# Mutating a minibinder against a cysteine-rich secretory protein

Target, a cysteine-rich secretory protein family protein from Roseobacteraceae (possibly one domain of it): MLRLLLSMALLLPSALMADKLATNELNAFRGGQGVPALSYNPKLEQAAKSHADDMVKRGFFSHTGSNGSDVGERVRKTGYNWCFVAENIAKGQNGLDAVMAAWSKSPGHRANLLSRKAKEFALYEAADRTWVMVLAAPCR

Starting binder, 89 residues: MEELKEYLNFIKDDEDLAIDFIDIVIWLLKKEGKDEKIAKEFLEKLKKVKSKEEKKKIFEEFIEWALKNYKEDLKYLIQHSKLYFKPNQ

Predicted starting complex, target first:
């Protein structure tokens, strides 16, 4: 039974495992800096995916979407009623460790990773190693 | 400078945003081999006071100090951070 559970864990769908891995890595970094952990949110993932795919499909690299949208508009479109929102984008980093390392060394990206206002986040990688992280807090 | 002014005006009333800003300035100064002692003193002073108005005053004093001593570093931080946050409209 234990060996079977280990084998099944290694074969779990990559999407669910990817969410857990992103959450564990971000929260390890935040914990090391003394800031509270974040929860993963699928609506923020929808916003991250939409922008990452837009950048790949239309061949641009910007926080402004091809339709002129900003991250706040993209997140609100998912039905997430945010009071705080921030975004990191990257292109070229091969894997979770690489993109997190790059963002942690860039002042503005690092500030977003360590935001005390954020409560939730999502991370999405589209084609051509195009990455989008969205961090947000709902209005309560 | 307009972007910096807008950002600073936006965060001056929020303790978490103010602390986040001082923290990233401290990190940037350390990364560049500059003395972070005074910035750390501002952060500790801000954390010790209890009232919102005292915290805001300390943050404003920090900003005056940082603009006097590290204006280009602050401009760089804001301009290249890609930090976007908004209140609910």

The target site has a helical patch around Pro107, a loop carrying Arg116 and Lys117, and a strand from Cys83 to Ala86. The binder's second helix lies against the patch and loop, and a short strand near its C-terminus meets the target's strand. All structures and binding effects here are computational predictions, with no experimental measurements behind them. Mutations are always in the binder, and each variant is built on the baseline, the best design so far.

1. Is the variant with p.Ser81Leu and p.Leu83Phe predicted to be the better binder? Yes, and it becomes the baseline. In the loop before the binder's strand, Leu81 rests on target Gly108 as serine did. Leu83 only grazed the target, whereas Phe83 packs against target Phe84 and Ala86. Binder Lys86 gains a backbone hydrogen bond to target Cys83 but nears positive target Arg76, and binder Asn88 leaves target Cys139. Better nonpolar packing may help, though neither mutation is tested alone.

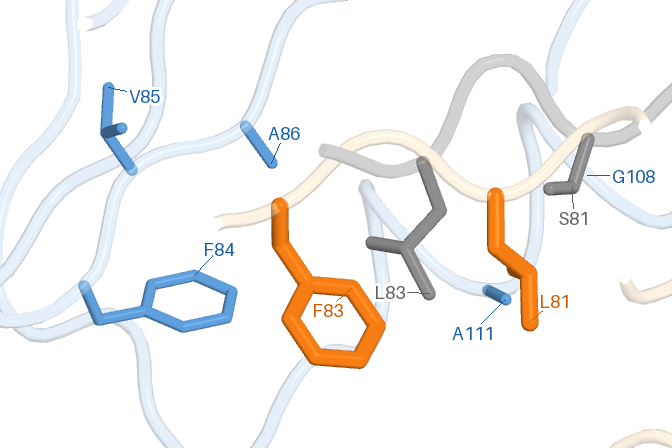
p.Leu83Phe and p.Ser81Leu near target Phe84, Ala86 and Gly108, with old side chains gray, new ones orange and target residues blue. Throughout, dashed lines are the polar contacts of just the one model drawn; the description keeps to bonds found in a majority of the models.

2. Could you tell me whether p.Asp16Ser with p.Leu81Glu improves affinity? No, predicted affinity drops sharply. The variant has no reliable pose to inspect. In the baseline, Asp16 on the second helix lies against target Arg116 and Lys117, and Leu81 covers target Gly108. Removing an acid beside basic residues could hurt, as could placing one against glycine.

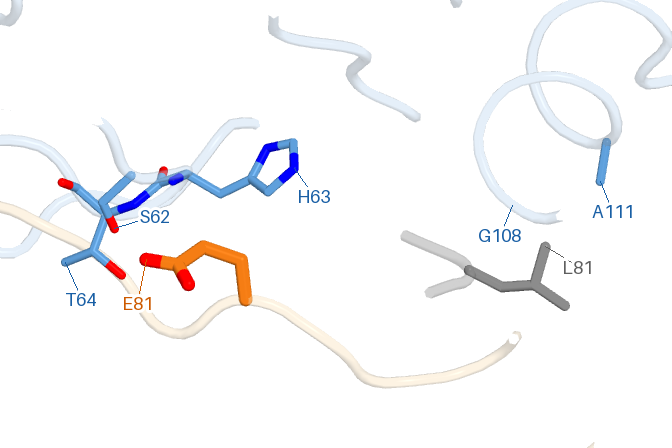
p.Leu81Glu overlaid on the baseline pose, with target His63, Gly108 and Ala111.

3. Determine whether binding rises after p.Asp16Trp and p.Lys86Leu. No, predicted binding falls steeply. The model cannot place this variant with confidence. Bulky, neutral tryptophan may suit target Arg116 and Lys117 less well than aspartate. Leucine removes a positive charge near target Arg76, but might disturb the binder strand's contacts with target Trp82 and Cys83.

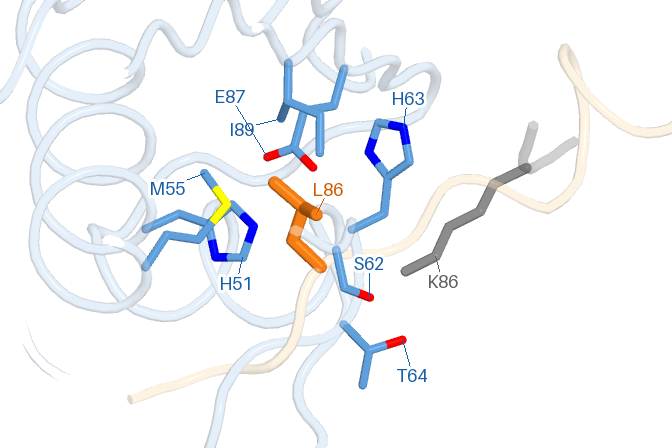
p.Lys86Leu overlaid on the baseline pose, with target His51, His63 and Glu87.

4. Explain whether p.Trp27Glu with p.Leu28His gains or loses affinity. The variant is predicted to lose a great deal. No dependable pose emerges. Both positions lie on the second helix, where Trp27 spreads across target Lys105, Pro107 and Arg110, while Leu28 only brushes that proline. Glutamate complements the nearby charges but probably cannot replace the broad ring.

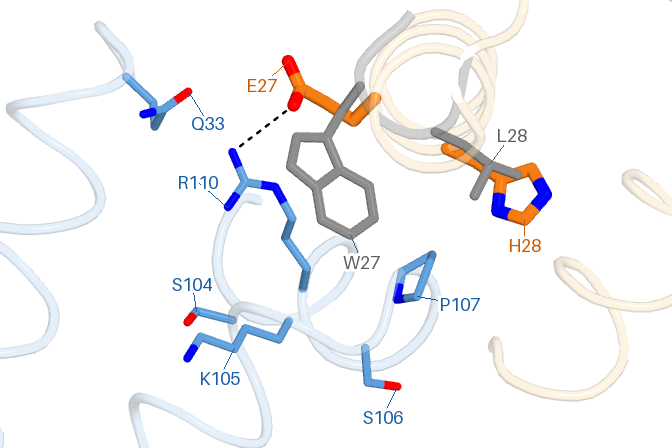
p.Trp27Glu and p.Leu28His with target Lys105, Pro107 and Arg110.

5. Is the variant with p.Asp20Ser and p.Pro87Ala predicted to bind better? No, it is predicted to be far worse. Its placement is uncertain. Baseline Asp20, on the second helix, packs against target Ser115 and Arg116, forming both a salt bridge and a hydrogen bond to that arginine's backbone. Serine cannot supply the charge, which seems the likelier cost, since binder Pro87 scarcely reaches target Cys83.

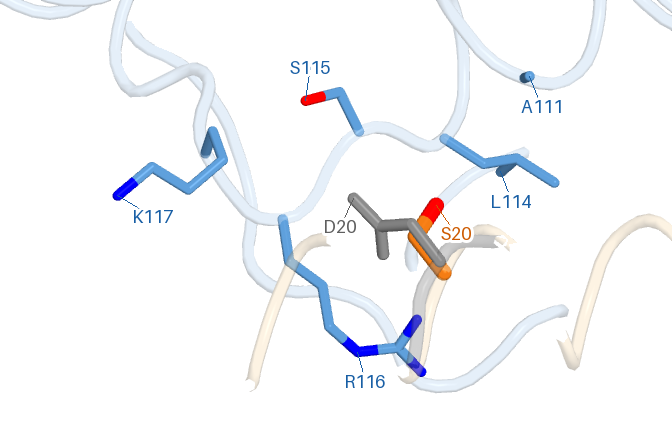
p.Asp20Ser overlaid on the baseline pose, with target Ser115, Arg116 and Lys117.

6. Would you say that p.His80Gln with p.Phe85Tyr improves affinity? Yes, predicted affinity improves greatly, and this becomes the baseline. Gln80, in the fifth helix, remains marginal, skimming target Pro107 as well as Gly108. On the binder's strand, Phe85 lay against target Lys117, and Tyr85 meets both that lysine and target Phe84. Aromatic packing may contribute, but these modest changes do not fully explain so large a gain.

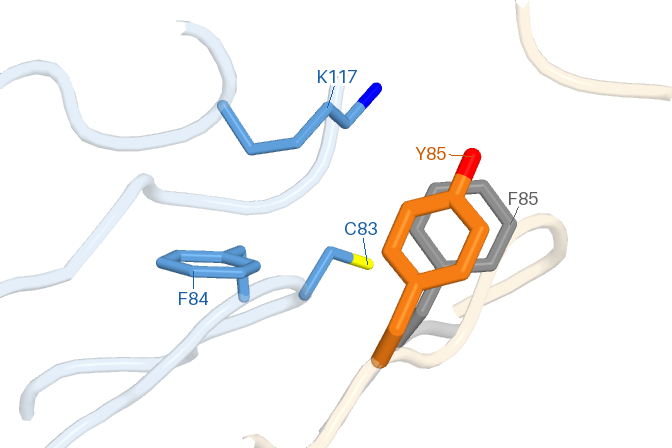
p.Phe85Tyr with target Cys83, Phe84 and Lys117.

7. Determine whether binding rises after p.Ile19Leu and p.Tyr84Gly. No, predicted binding falls. Leu19, on the second helix, keeps isoleucine's contact with target Arg116. Gly84 preserves the strand's backbone hydrogen bond to target Val85 but loses tyrosine's packing on target Asp70, Val71, Trp82 and Val85. That loss plausibly outweighs binder Phe83 regaining target Ala86.

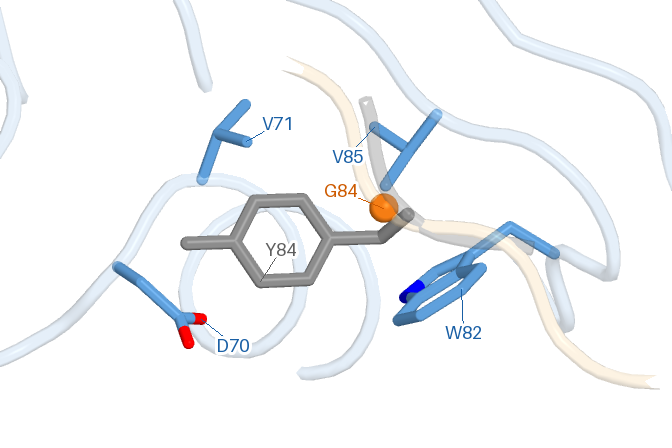
p.Tyr84Gly with target Asp70, Val71, Trp82 and Val85.

8. Explain whether p.Tyr84Gly with p.Lys86Phe gains or loses affinity. The predicted loss is large. No trustworthy pose is found. Glycine again removes the ring lying against target Val71 and Trp82, and phenylalanine replaces the lysine beside target Trp82 and Cys83. Altering both strand positions may undermine pairing with the target's strand.

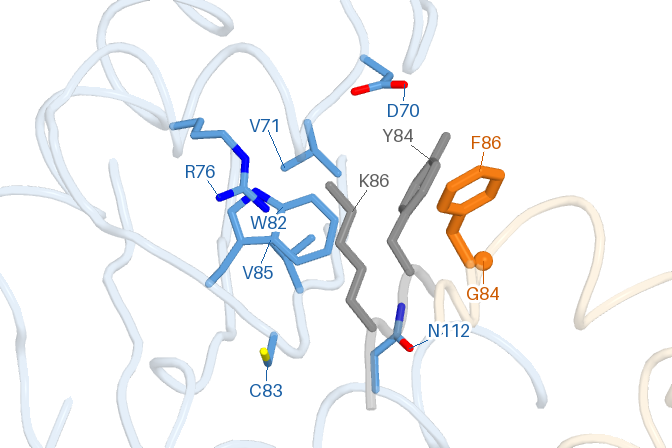
p.Tyr84Gly and p.Lys86Phe overlaid on the baseline pose, with target Val71, Arg76, Trp82 and Cys83.

9. Is the variant with p.Ile19Leu and p.Leu81Ile predicted to be the better binder? No, it is predicted to be worse. Leu19 still lies against target Arg116. Baseline Leu81 now only skims target Pro107, Gly108 and Ala111, whereas Ile81 packs on Ala111. The contacts do not account for the decline.

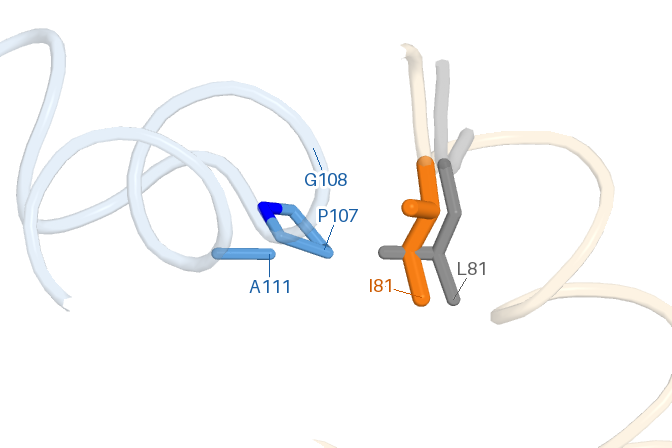
p.Leu81Ile with target Pro107, Gly108 and Ala111.

10. Can you tell me whether p.Ile19Leu with p.Lys86Phe improves affinity? No, predicted affinity drops. Leu19 retains target Arg116. Phe86 removes the like charge near target Arg76 and packs on target Trp82 and Val85, but loses the packing and backbone hydrogen bond with target Cys83. Weaker strand pairing is one possible cause. Leu19, shared with variants 7 and 9, may also carry a cost.

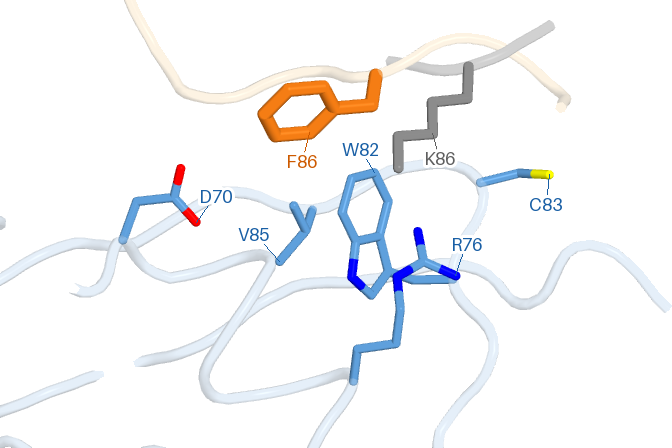
p.Lys86Phe with target Arg76, Trp82, Cys83 and Val85.

11. Determine whether binding rises after p.Phe83Leu and p.Tyr85Asp. No, predicted binding falls sharply. Both baseline rings packed on target Phe84, with Tyr85 also against target Lys117. The binder now shifts, leaving Leu83 just grazing target Phe61 and Asp85 hydrogen-bonded to target His109. The new polar contact apparently cannot replace the aromatic packing.

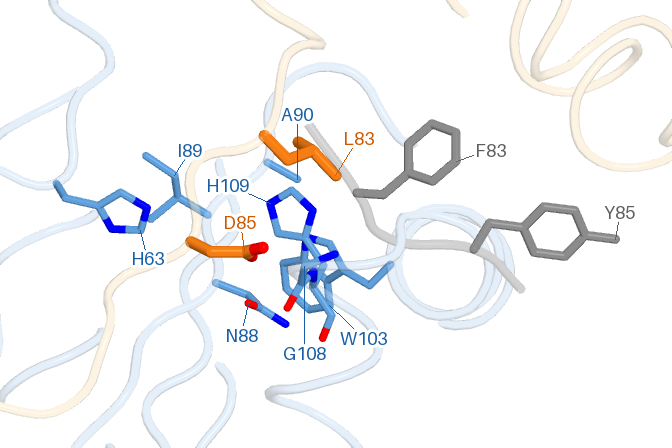
p.Tyr85Asp and p.Phe83Leu near target His63 and His109, with the baseline binder overlaid on the new pose.

12. Explain whether p.Asp23Tyr with p.Phe83Val gains or loses affinity. It loses heavily in the prediction. On the second helix, Tyr23 packs against target Arg116, where aspartate formed a salt bridge. Val83 still meets target Phe84, with a smaller side chain. Binder Leu28, Gln80 and Lys82 gain packing, and binder Lys47 no longer sits near target Arg116. These benefits seem insufficient to offset losing the charge pair, the ring, or both.

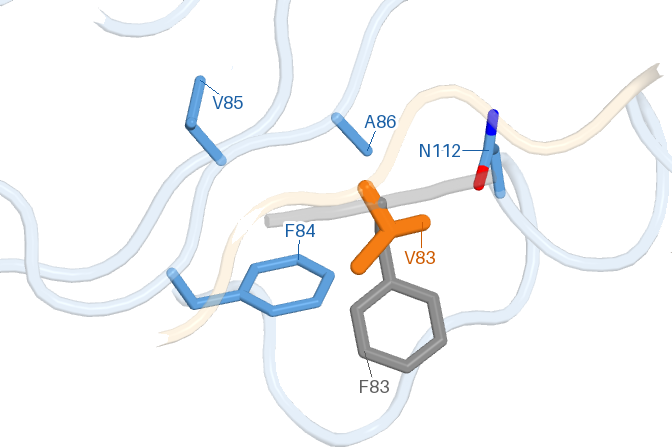
p.Phe83Val with target Phe84, Val85, Ala86 and Asn112.

13. Is the variant with p.Leu77Ala and p.Tyr84Leu predicted to bind better? No, it is predicted to be far worse. Its position on the target is unresolved. Leu77, in the fifth helix, hardly touched target Pro107, though it may support the binder's fold. Leucine at 84 remains nonpolar but lacks the ring and hydroxyl of the tyrosine that lay among target Asp70, Val71 and Trp82.

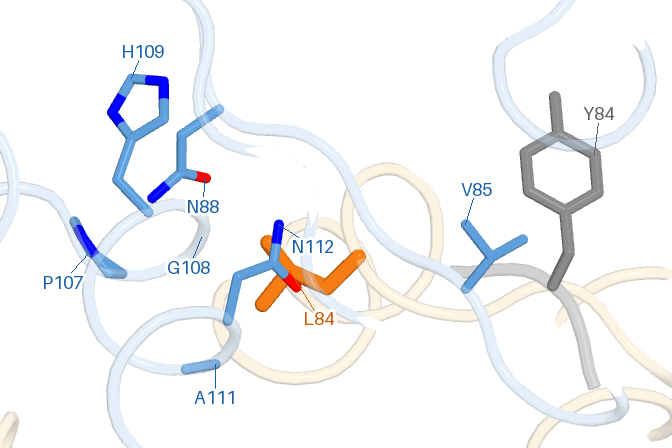
p.Tyr84Leu overlaid on the baseline pose, with target Val85, His109 and Asn112.

14. Could you say whether p.Ile24Leu with p.Tyr84Phe improves affinity? No, predicted affinity drops. Leu24, on the second helix, keeps isoleucine's contacts with target Pro107 and Arg110. The pose shifts, however, and Phe84 lies against target His63, Gly108, His109 and Asn112, without the backbone hydrogen bond to target Val85. Tyrosine's hydroxyl may help position the strand, though it has no identified hydrogen bond of its own.

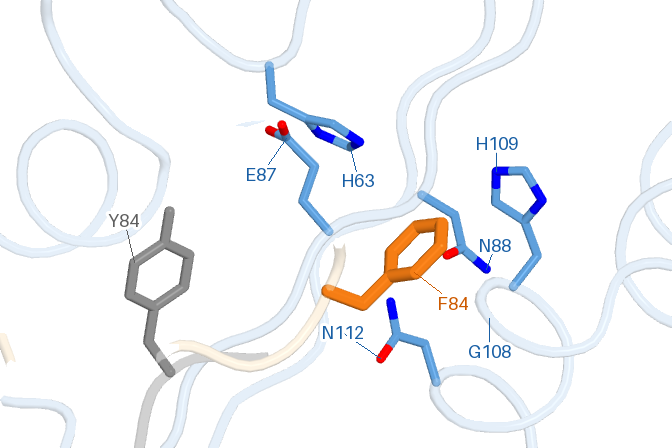
p.Tyr84Phe near target His63, Gly108, His109 and Asn112, with the baseline binder overlaid on the new pose.

15. Determine whether binding rises after p.Leu17Lys and p.Tyr84Phe. No, predicted binding falls a long way. No pose can be assigned confidently. Leu17, on the second helix, packed against target Lys117, so lysine here would bring like charges together. Repulsion could compound any cost of replacing the tyrosine beside target Val71 and Trp82.

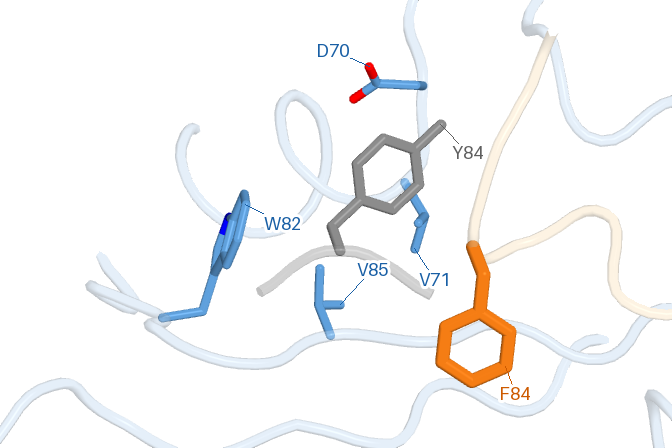
p.Tyr84Phe overlaid on the baseline pose, with target Asp70, Val71, Trp82 and Val85.

16. Explain whether p.Trp27His with p.Leu81Ile gains or loses affinity. It is predicted to lose substantially. The model gives no convincing placement. Histidine offers a smaller, more polar ring to cover target Lys105, Pro107 and Arg110. Since Ile81 accompanies a milder decline in variant 9, losing tryptophan is the likelier main cause.

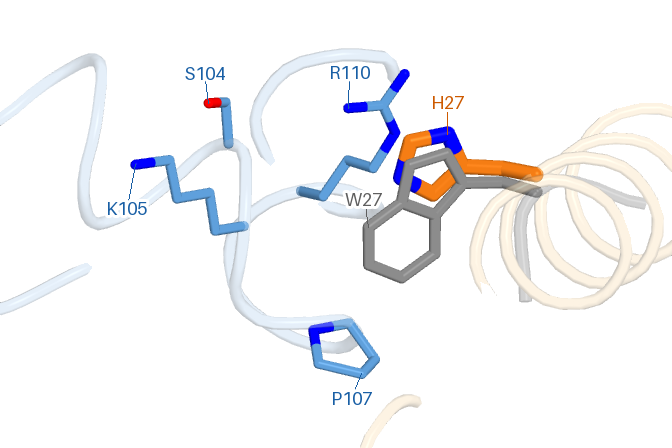
p.Trp27His overlaid on the baseline pose, with target Ser104, Lys105, Pro107 and Arg110.

The best design is variant 6, carrying p.His80Gln, p.Ser81Leu, p.Leu83Phe and p.Phe85Tyr. It has a confidently modelled interface and is predicted to bind far better than the starting binder.

Final sequence: MEELKEYLNFIKDDEDLAIDFIDIVIWLLKKEGKDEKIAKEFLEKLKKVKSKEEKKKIFEEFIEWALKNYKEDLKYLIQQLKFYYKPNQ

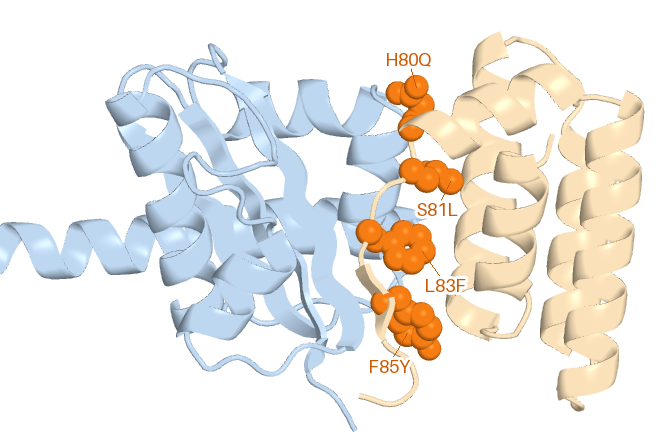
The final complex, with the target pale blue, the binder pale orange and side chains that differ from the start as orange spheres.

Because the mutations come in pairs, preferences at single positions are inferences. Facing target Arg116 and Lys117, the predictions favor acids at binder positions 14, 16, 20 and 23, with nonpolar Leu17 and Ile19 alongside. Over target Pro107 and Arg110, they favor binder Ile24 and the broad ring of Trp27. Along the target's strand, they favor an aromatic run of binder Phe83, Tyr84 and Tyr85, with backbone hydrogen bonds from binder positions 84 and 86 to target Val85 and Cys83.

The predictions argue against removing the helix's acids, putting a positive charge beside target Lys117, or shrinking the aromatic side chains. Even conservative replacements warrant caution: every variant lacking binder Tyr84 fares worse, as does every variant replacing Lys86, despite its nearness to target Arg76.